The target is an ester cyclase from Legionellales.

Target sequence: MENLSLIKKYQNFVWDQKNSGVINDFFCEEAVIYTATKQTRSISEFKKVIESWFIGFPQLKLYWDDYICDGDKVVVRWHAQGRHDGDFLGFTPTYKNIDYSGVTIYQLAKDKIVKYWAFADMAHIKAQLIK

Starting minibinder sequence: GQEELFEEVQKLHRELRRAARRKAKKSARKRLAKRYRKALKRLKAVSDEEVAALIDELIAGLDEYAETGDYEAYLDAKFDFAMLKLRL

The predicted pose of the binder on its target:
Amino acid sequence: MENLSLIKKYQNFVWDQKNSGVINDFFCEEAVIYTATKQTRSISEFKKVIESWFIGFPQLKLYWDDYICDGDKVVVRWHAQGRHDGDFLGFTPTYKNIDYSGVTIYQLAKDKIVKYWAFADMAHIKAQLIK
Amino acid sequence: GQEELFEEVQKLHRELRRAARRKAKKSARKRLAKRYRKALKRLKAVSDEEVAALIDELIAGLDEYAETGDYEAYLDAKFDFAMLKLRL
């Protein structure tokens, strides 16, 4: 319950409200973070990855579909919808809609995220942007 | 090392972007693809399985672009290159 409440707050502030500036409130300083596009080496790098999604898809909307909690881990199955309105991965805006899904695994200790793994269907995103 | 091999790949990718913008003829596209594929294979030889798979996808898109000249084939290669760059 406490771990789930923390993850839902993180999702709401960072992803729902698109406020990457508060990420440090949720992650321990030495957190190990694997994003869908690359492994990051710092929270600063992770902020830049998140911001790149918001630049490419300024109206990105996440849907938090399912939560599985066991011990120190929370697993979230989610999907997202957006429109390619900004630069993303070197592509100028195509104005195409995207719809994709993913899973994020959180490991928590002492009310902080200490490990983070995000898996997204990047092949599906590619197909939607290029077609 | 791997860094030097990737620098050569980046140089050839910039050439590919220029070729796509100027709508280069098939003979020019095929000559560039041959050079770029060679550099990619050298990089693949020093890369892990995940990066090697990305290189194979990039080669497939590169070869399609060389044959057809389709801008969508170029965009496919561009996306795969971006993914490769992020992992290296």

Every structure and binding outcome here is a computed prediction rather than a measurement.

## Trial 1: E72Y

We begin with E72Y, which is expected to hurt. Glu72, on the binder's fourth helix, only grazes the target's Ile130 and Lys131. Tyrosine trades its negative charge for a bulky ring, but the variant cannot be placed reliably on the target, so contacts give us no explanation. The starting design remains the parent, our best design so far.

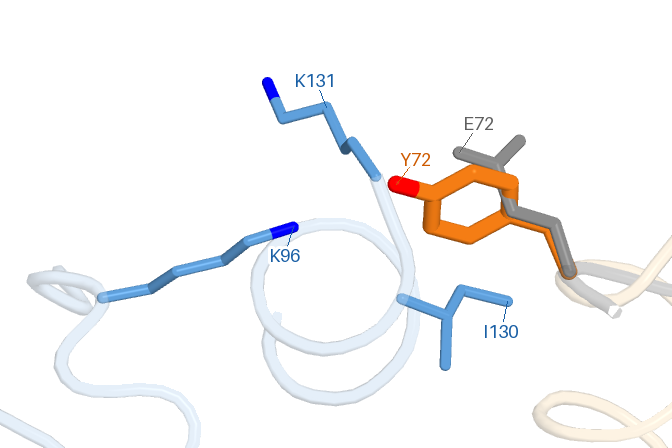
E72Y near Lys96, Ile130 and Lys131, with the old side chain gray, the new one orange and these target residues blue. The close-ups each come from a single predicted structure, whose polar contacts are dashed; the text counts only contacts that most of the models share.

## Trial 2: E72R and R87L

Together, E72R and R87L are predicted to be damaging. One reverses the charge near the target's Lys131; the other removes an arginine that brushes the target's Ala36 and Thr37. No dependable pose emerges, and we cannot divide the blame. We keep neither.

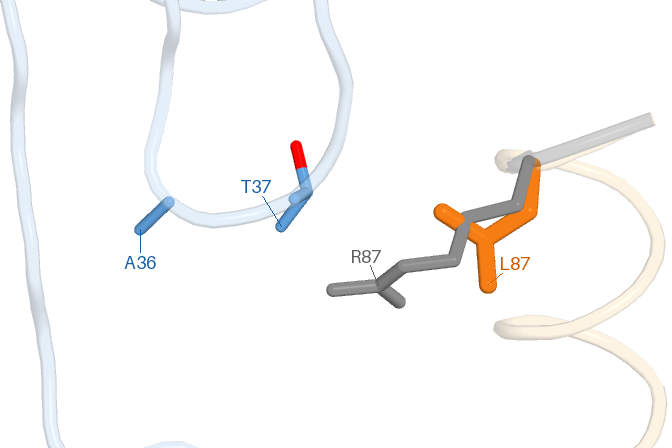
R87L laid onto the parent's pose, beside target residues Ala36 and Thr37.

## Trial 3: M83V

M83V is predicted to be tolerated, with no real gain, so the parent stays. The binder's Met83 rests against the target's Met122, whereas the shorter valine just reaches that residue and Thr37. Apparently a smaller hydrophobic side chain can serve here.

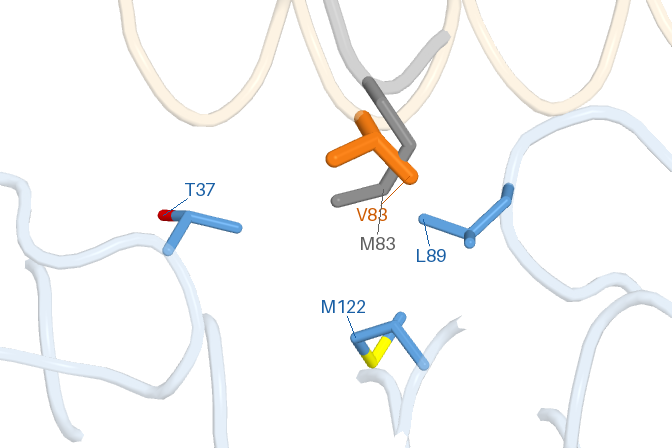
M83V with target residues Thr37, Leu89 and Met122.

## Trial 4: L86Q

Next comes L86Q, and it is expected to hurt. The parent's Leu86 nestles against the target's Thr37, Lys38 and Leu89. With glutamine the pose becomes uncertain, plausibly because a polar amide is costly to bury against Leu89. Leucine stays.

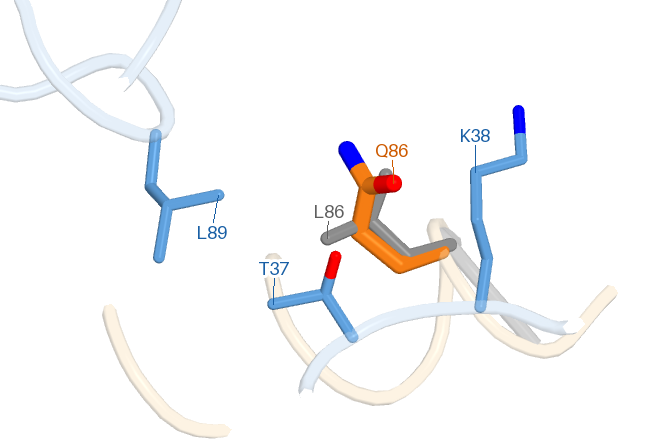
L86Q with target residues Thr37, Lys38 and Leu89.

## Trial 5: L75M

What about L75M? It is predicted to be damaging, and we set it aside. The binder's Leu75 leans on the target's Ile130, while the variant has no trustworthy pose. Both side chains are hydrophobic, so perhaps leucine's branched shape fits better than flexible methionine.

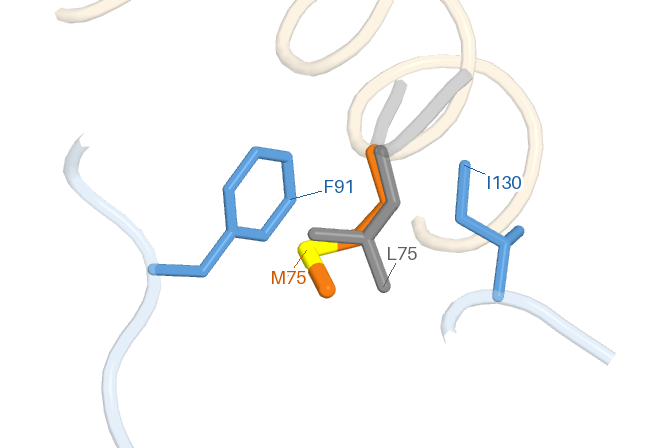
L75M beside target residues Phe91 and Ile130.

## Trial 6: E72I and F79Q

Pairing E72I with F79Q is expected to hurt. The binder's Phe79 lies against the target's Leu89, Phe91 and Lys126, and glutamine removes that aromatic surface. Isoleucine also removes the charge at position 72. The resulting pose is unreliable and either mutation could be responsible, so both are dropped.

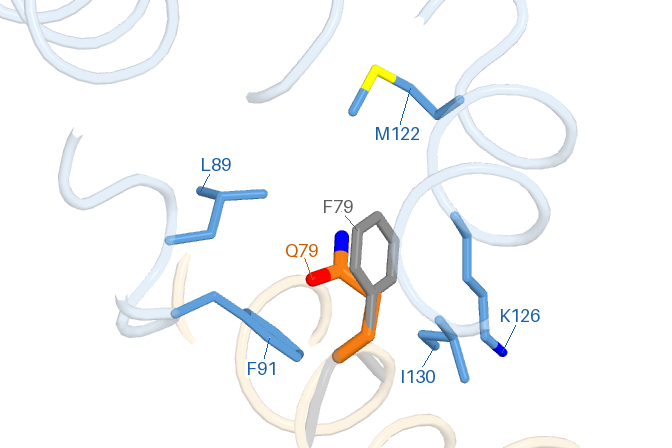
F79Q laid onto the parent's pose, among target residues Leu89, Phe91, Met122, Lys126 and Ile130.

## Trial 7: L86N

L86N is predicted to be damaging, leaving the parent unchanged. Asparagine, like glutamine, gives no convincing pose. It is fairly close to leucine in shape, which suggests that the patch around the target's Leu89 prefers a nonpolar partner.

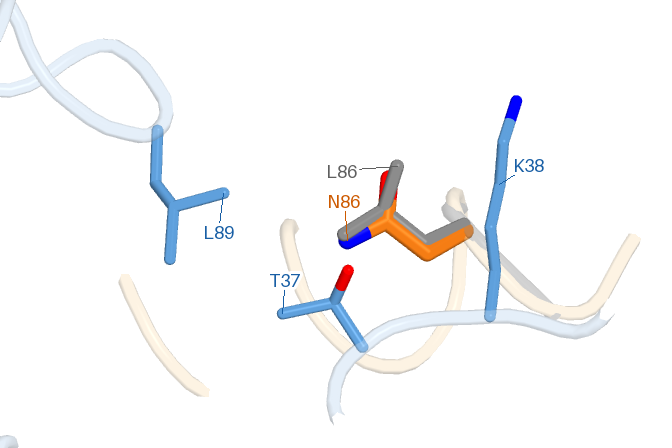
L86N laid onto the parent's pose, near target residues Thr37, Lys38 and Leu89.

## Trial 8: K78V

Now K78V, which is expected to help. The binder's Lys78 hydrogen-bonds to the backbone of the target's Gly90 and lies against Phe91. Valine keeps only the Phe91 contact, and the pose shifts. Arg17, on the binder's first helix, takes over the bond to Gly90. The binder's Asp76 reaches the target's Ile130, and its Phe79 exchanges the target's Leu89 for Leu129. The benefit may come from this reseating as much as from valine itself. This becomes the parent.

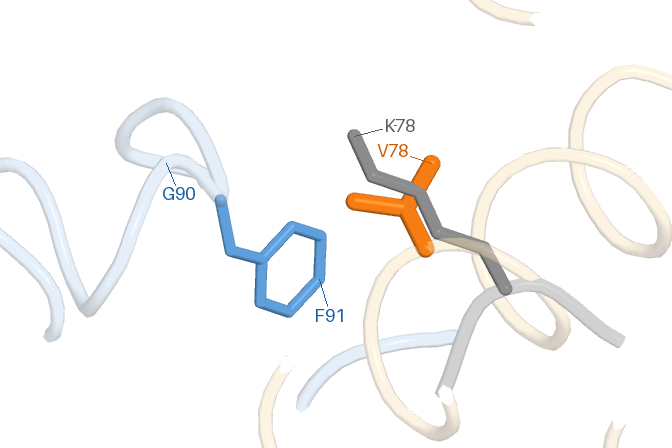
K78V beside target residues Gly90 and Phe91.

## Trial 9: L86E

On this parent, L86E is predicted to be severely damaging. The binder's Leu86 now touches the target's Thr37, Val49 and Leu89. We get no reliable pose for glutamate, but burying a charge among those mostly nonpolar neighbours is probably expensive. We retain leucine.

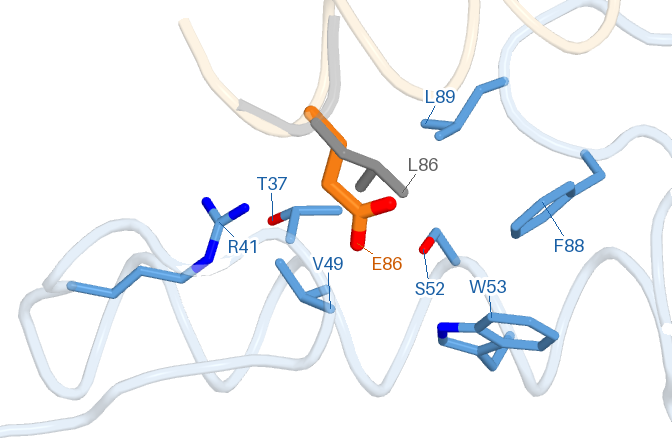
L86E laid onto the parent's pose, with target residues including Thr37, Val49 and Leu89.

## Trial 10: R17S and R87M

The combination of R17S and R87M is predicted to be advantageous. Ser17 gives up the bond to the target's Gly90 and makes no lasting contact. Met87 loses arginine's hydrogen bond to the backbone of the target's Thr37, yet still lies against Thr37 and Lys38.

Lost bonds don't explain an improvement. Shedding charges that are costly to pull out of water might, though we cannot credit either mutation alone. Both go forward.

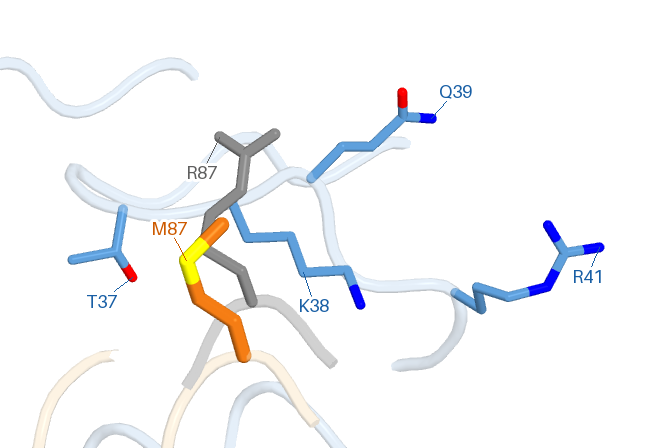
R87M with target residues Thr37, Lys38, Gln39 and Arg41.

## Trial 11: F79W

F79W is expected to help, and it joins the parent. The binder's Phe79 sits among the target's Phe91, Ile125, Lys126 and Leu129. Tryptophan keeps those neighbours and adds Met122, so its larger ring may cover more of this mostly hydrophobic surface.

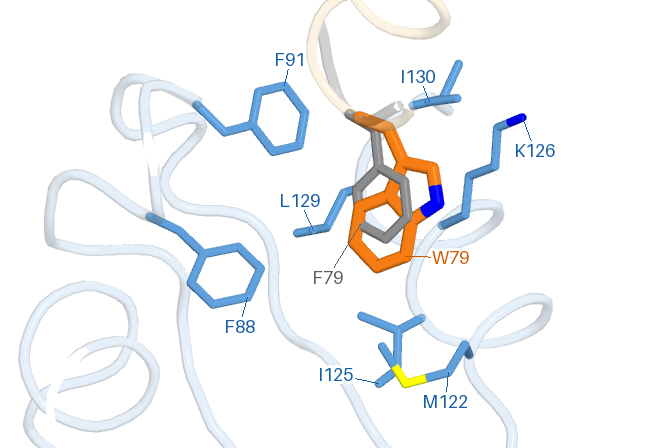
F79W among target residues including Phe91, Met122, Ile125, Lys126 and Leu129.

## Trial 12: D76S

We turn to D76S, which is predicted to be advantageous. Asp76 forms a salt bridge with the target's Lys126 and touches Ile130; serine simply hydrogen-bonds to Lys126. But notice what happens elsewhere. Glu57, on the binder's third helix, gains a salt bridge to that lysine, and the binder's Trp79 reaches the target's Phe88. The smaller residue may let its neighbours settle into place. We carry it forward.

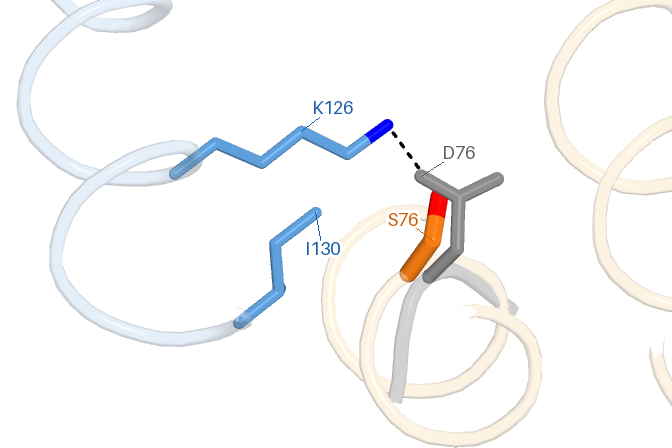
D76S beside target residues Lys126 and Ile130.

## Trial 13: M83R

M83R is expected to hurt badly. The parent's Met83 fits against the target's Phe88 and Met122. Arginine finds no stable partner, and the binder's Met87 also loses the target's Thr37. A charge seems poorly suited to this greasy patch, so methionine stays.

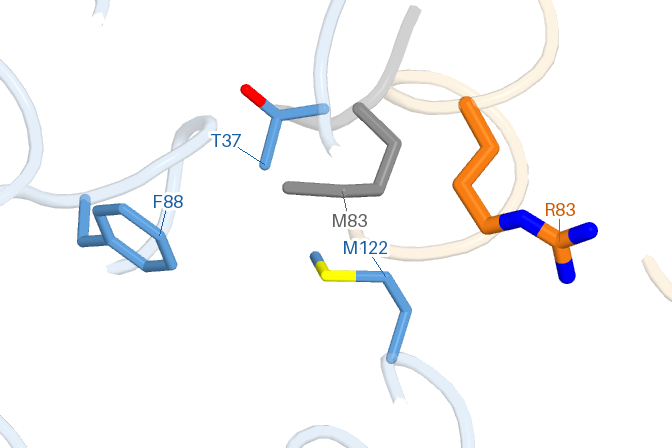
M83R with target residues Thr37, Phe88 and Met122.

## Trial 14: E72I

Taken alone, E72I is predicted to be damaging. By now the binder's Glu72 rests against the target's Ile130 and Lys131. Isoleucine holds only Ile130, and the binder's Ala82 loses the target's Leu89. A preference for negative charge near Lys131 would fit the tyrosine and arginine results too, although no salt bridge is modelled there. We keep glutamate.

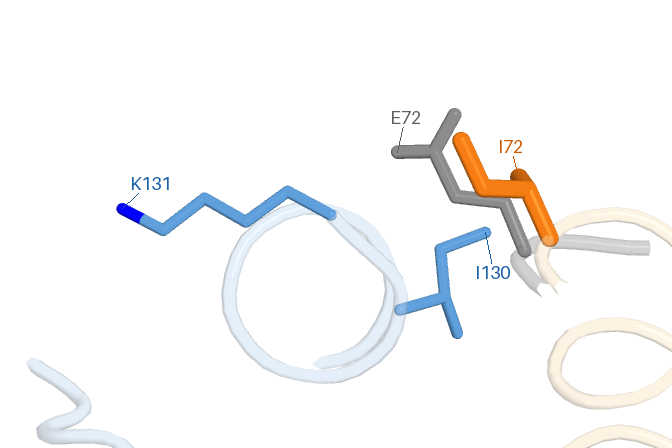
E72I beside target residues Ile130 and Lys131.

## Trial 15: M83D

M83D is predicted to be highly damaging, and we discard it. Methionine's fit against the target's Phe88 and Met122 gives way to an uncertain pose. With valine tolerated earlier and both charges faring poorly, we can infer that this position needs nonpolar character.

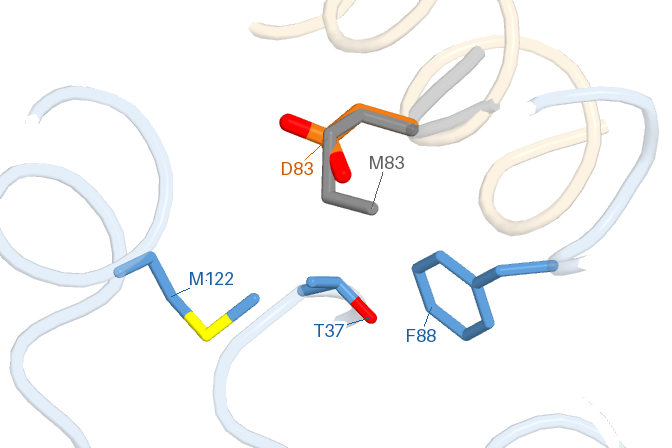
M83D laid onto the parent's pose, near target residues Thr37, Phe88 and Met122.

## Trial 16: W79F and L86N

Making W79F and L86N together is expected to hurt a great deal. Phe79 loses the target's Phe88 and Met122, and the binder's Met83 also loses Met122. Asn86 keeps the target's Leu89 and hydrogen-bonds to Thr37 and Arg41, but leaves Val49. The new bonds apparently fail to repay the lost packing, though this pair alone cannot tell us which mutation matters more. The parent stands.

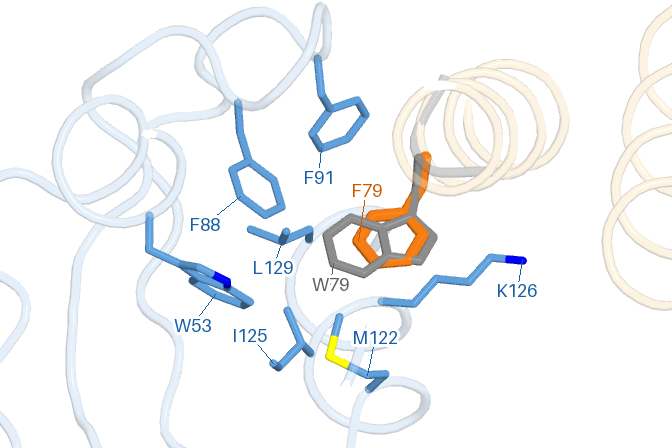
W79F in the double mutant, with target residues including Trp53, Phe88, Phe91 and Met122.

## Trial 17: W79F

By itself, W79F is predicted to be tolerated, about level with the parent, which we keep. Phenylalanine loses the target's Phe88 and Met122 but retains Phe91, Ile125, Lys126 and Leu129. Other contacts may compensate: the binder's Glu50 meets the target's Lys38, while its Met87 touches the target's Gln39 and makes a backbone hydrogen bond to Arg41.

So tryptophan's earlier advantage seems to depend on context, and the previous trial's damage points to L86N, alone or in combination with W79F.

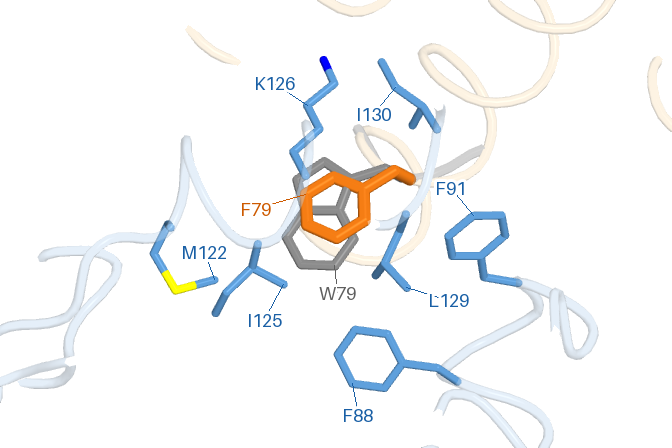
W79F among target residues including Phe88, Phe91, Met122 and Leu129.

## What this target wants

The best design overall carries R17S, D76S, K78V, F79W and R87M. It is predicted to be far better than the start, with a confidently modelled interface.

Final sequence: GQEELFEEVQKLHRELSRAARRKAKKSARKRLAKRYRKALKRLKAVSDEEVAALIDELIAGLDEYAETGDYEAYLSAVWDFAMLKLML

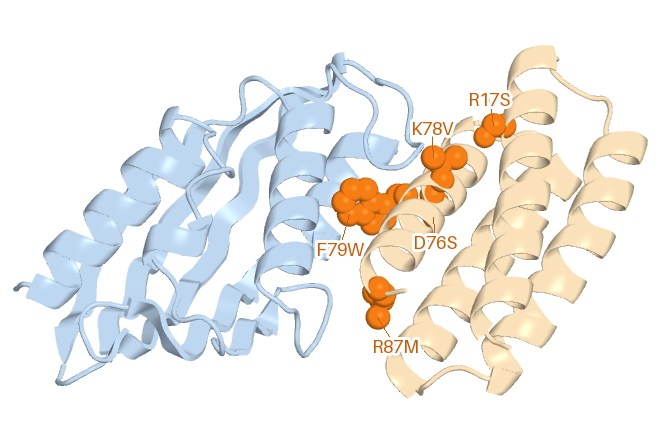
The whole final complex, with the target pale blue, the binder pale orange and side chains that differ from the start as orange spheres.

The predictions favor a hydrophobic face along the binder's fourth helix. At its centre they favor tryptophan or phenylalanine at position 79, against the target's Phe91, Ile125, Lys126 and Leu129. Position 83 suits a nonpolar residue facing the target's Met122, and position 86 suits leucine against the target's Val49 and Leu89. The binder's Leu75 and Val78 cover the target's Phe91, while Met87, favored together with Ser17, extends the face to the target's Thr37.

Beside that face, the predictions favor a small polar serine at 76, joining the binder's Glu57 and Asp80 around the target's Lys126, and glutamate at 72 near the target's Lys131. They argue against charge at 83, polar or acidic residues at 86, methionine at 75, and tyrosine or isoleucine at 72. And they caution us against trading hydrophobic packing for extra hydrogen bonds.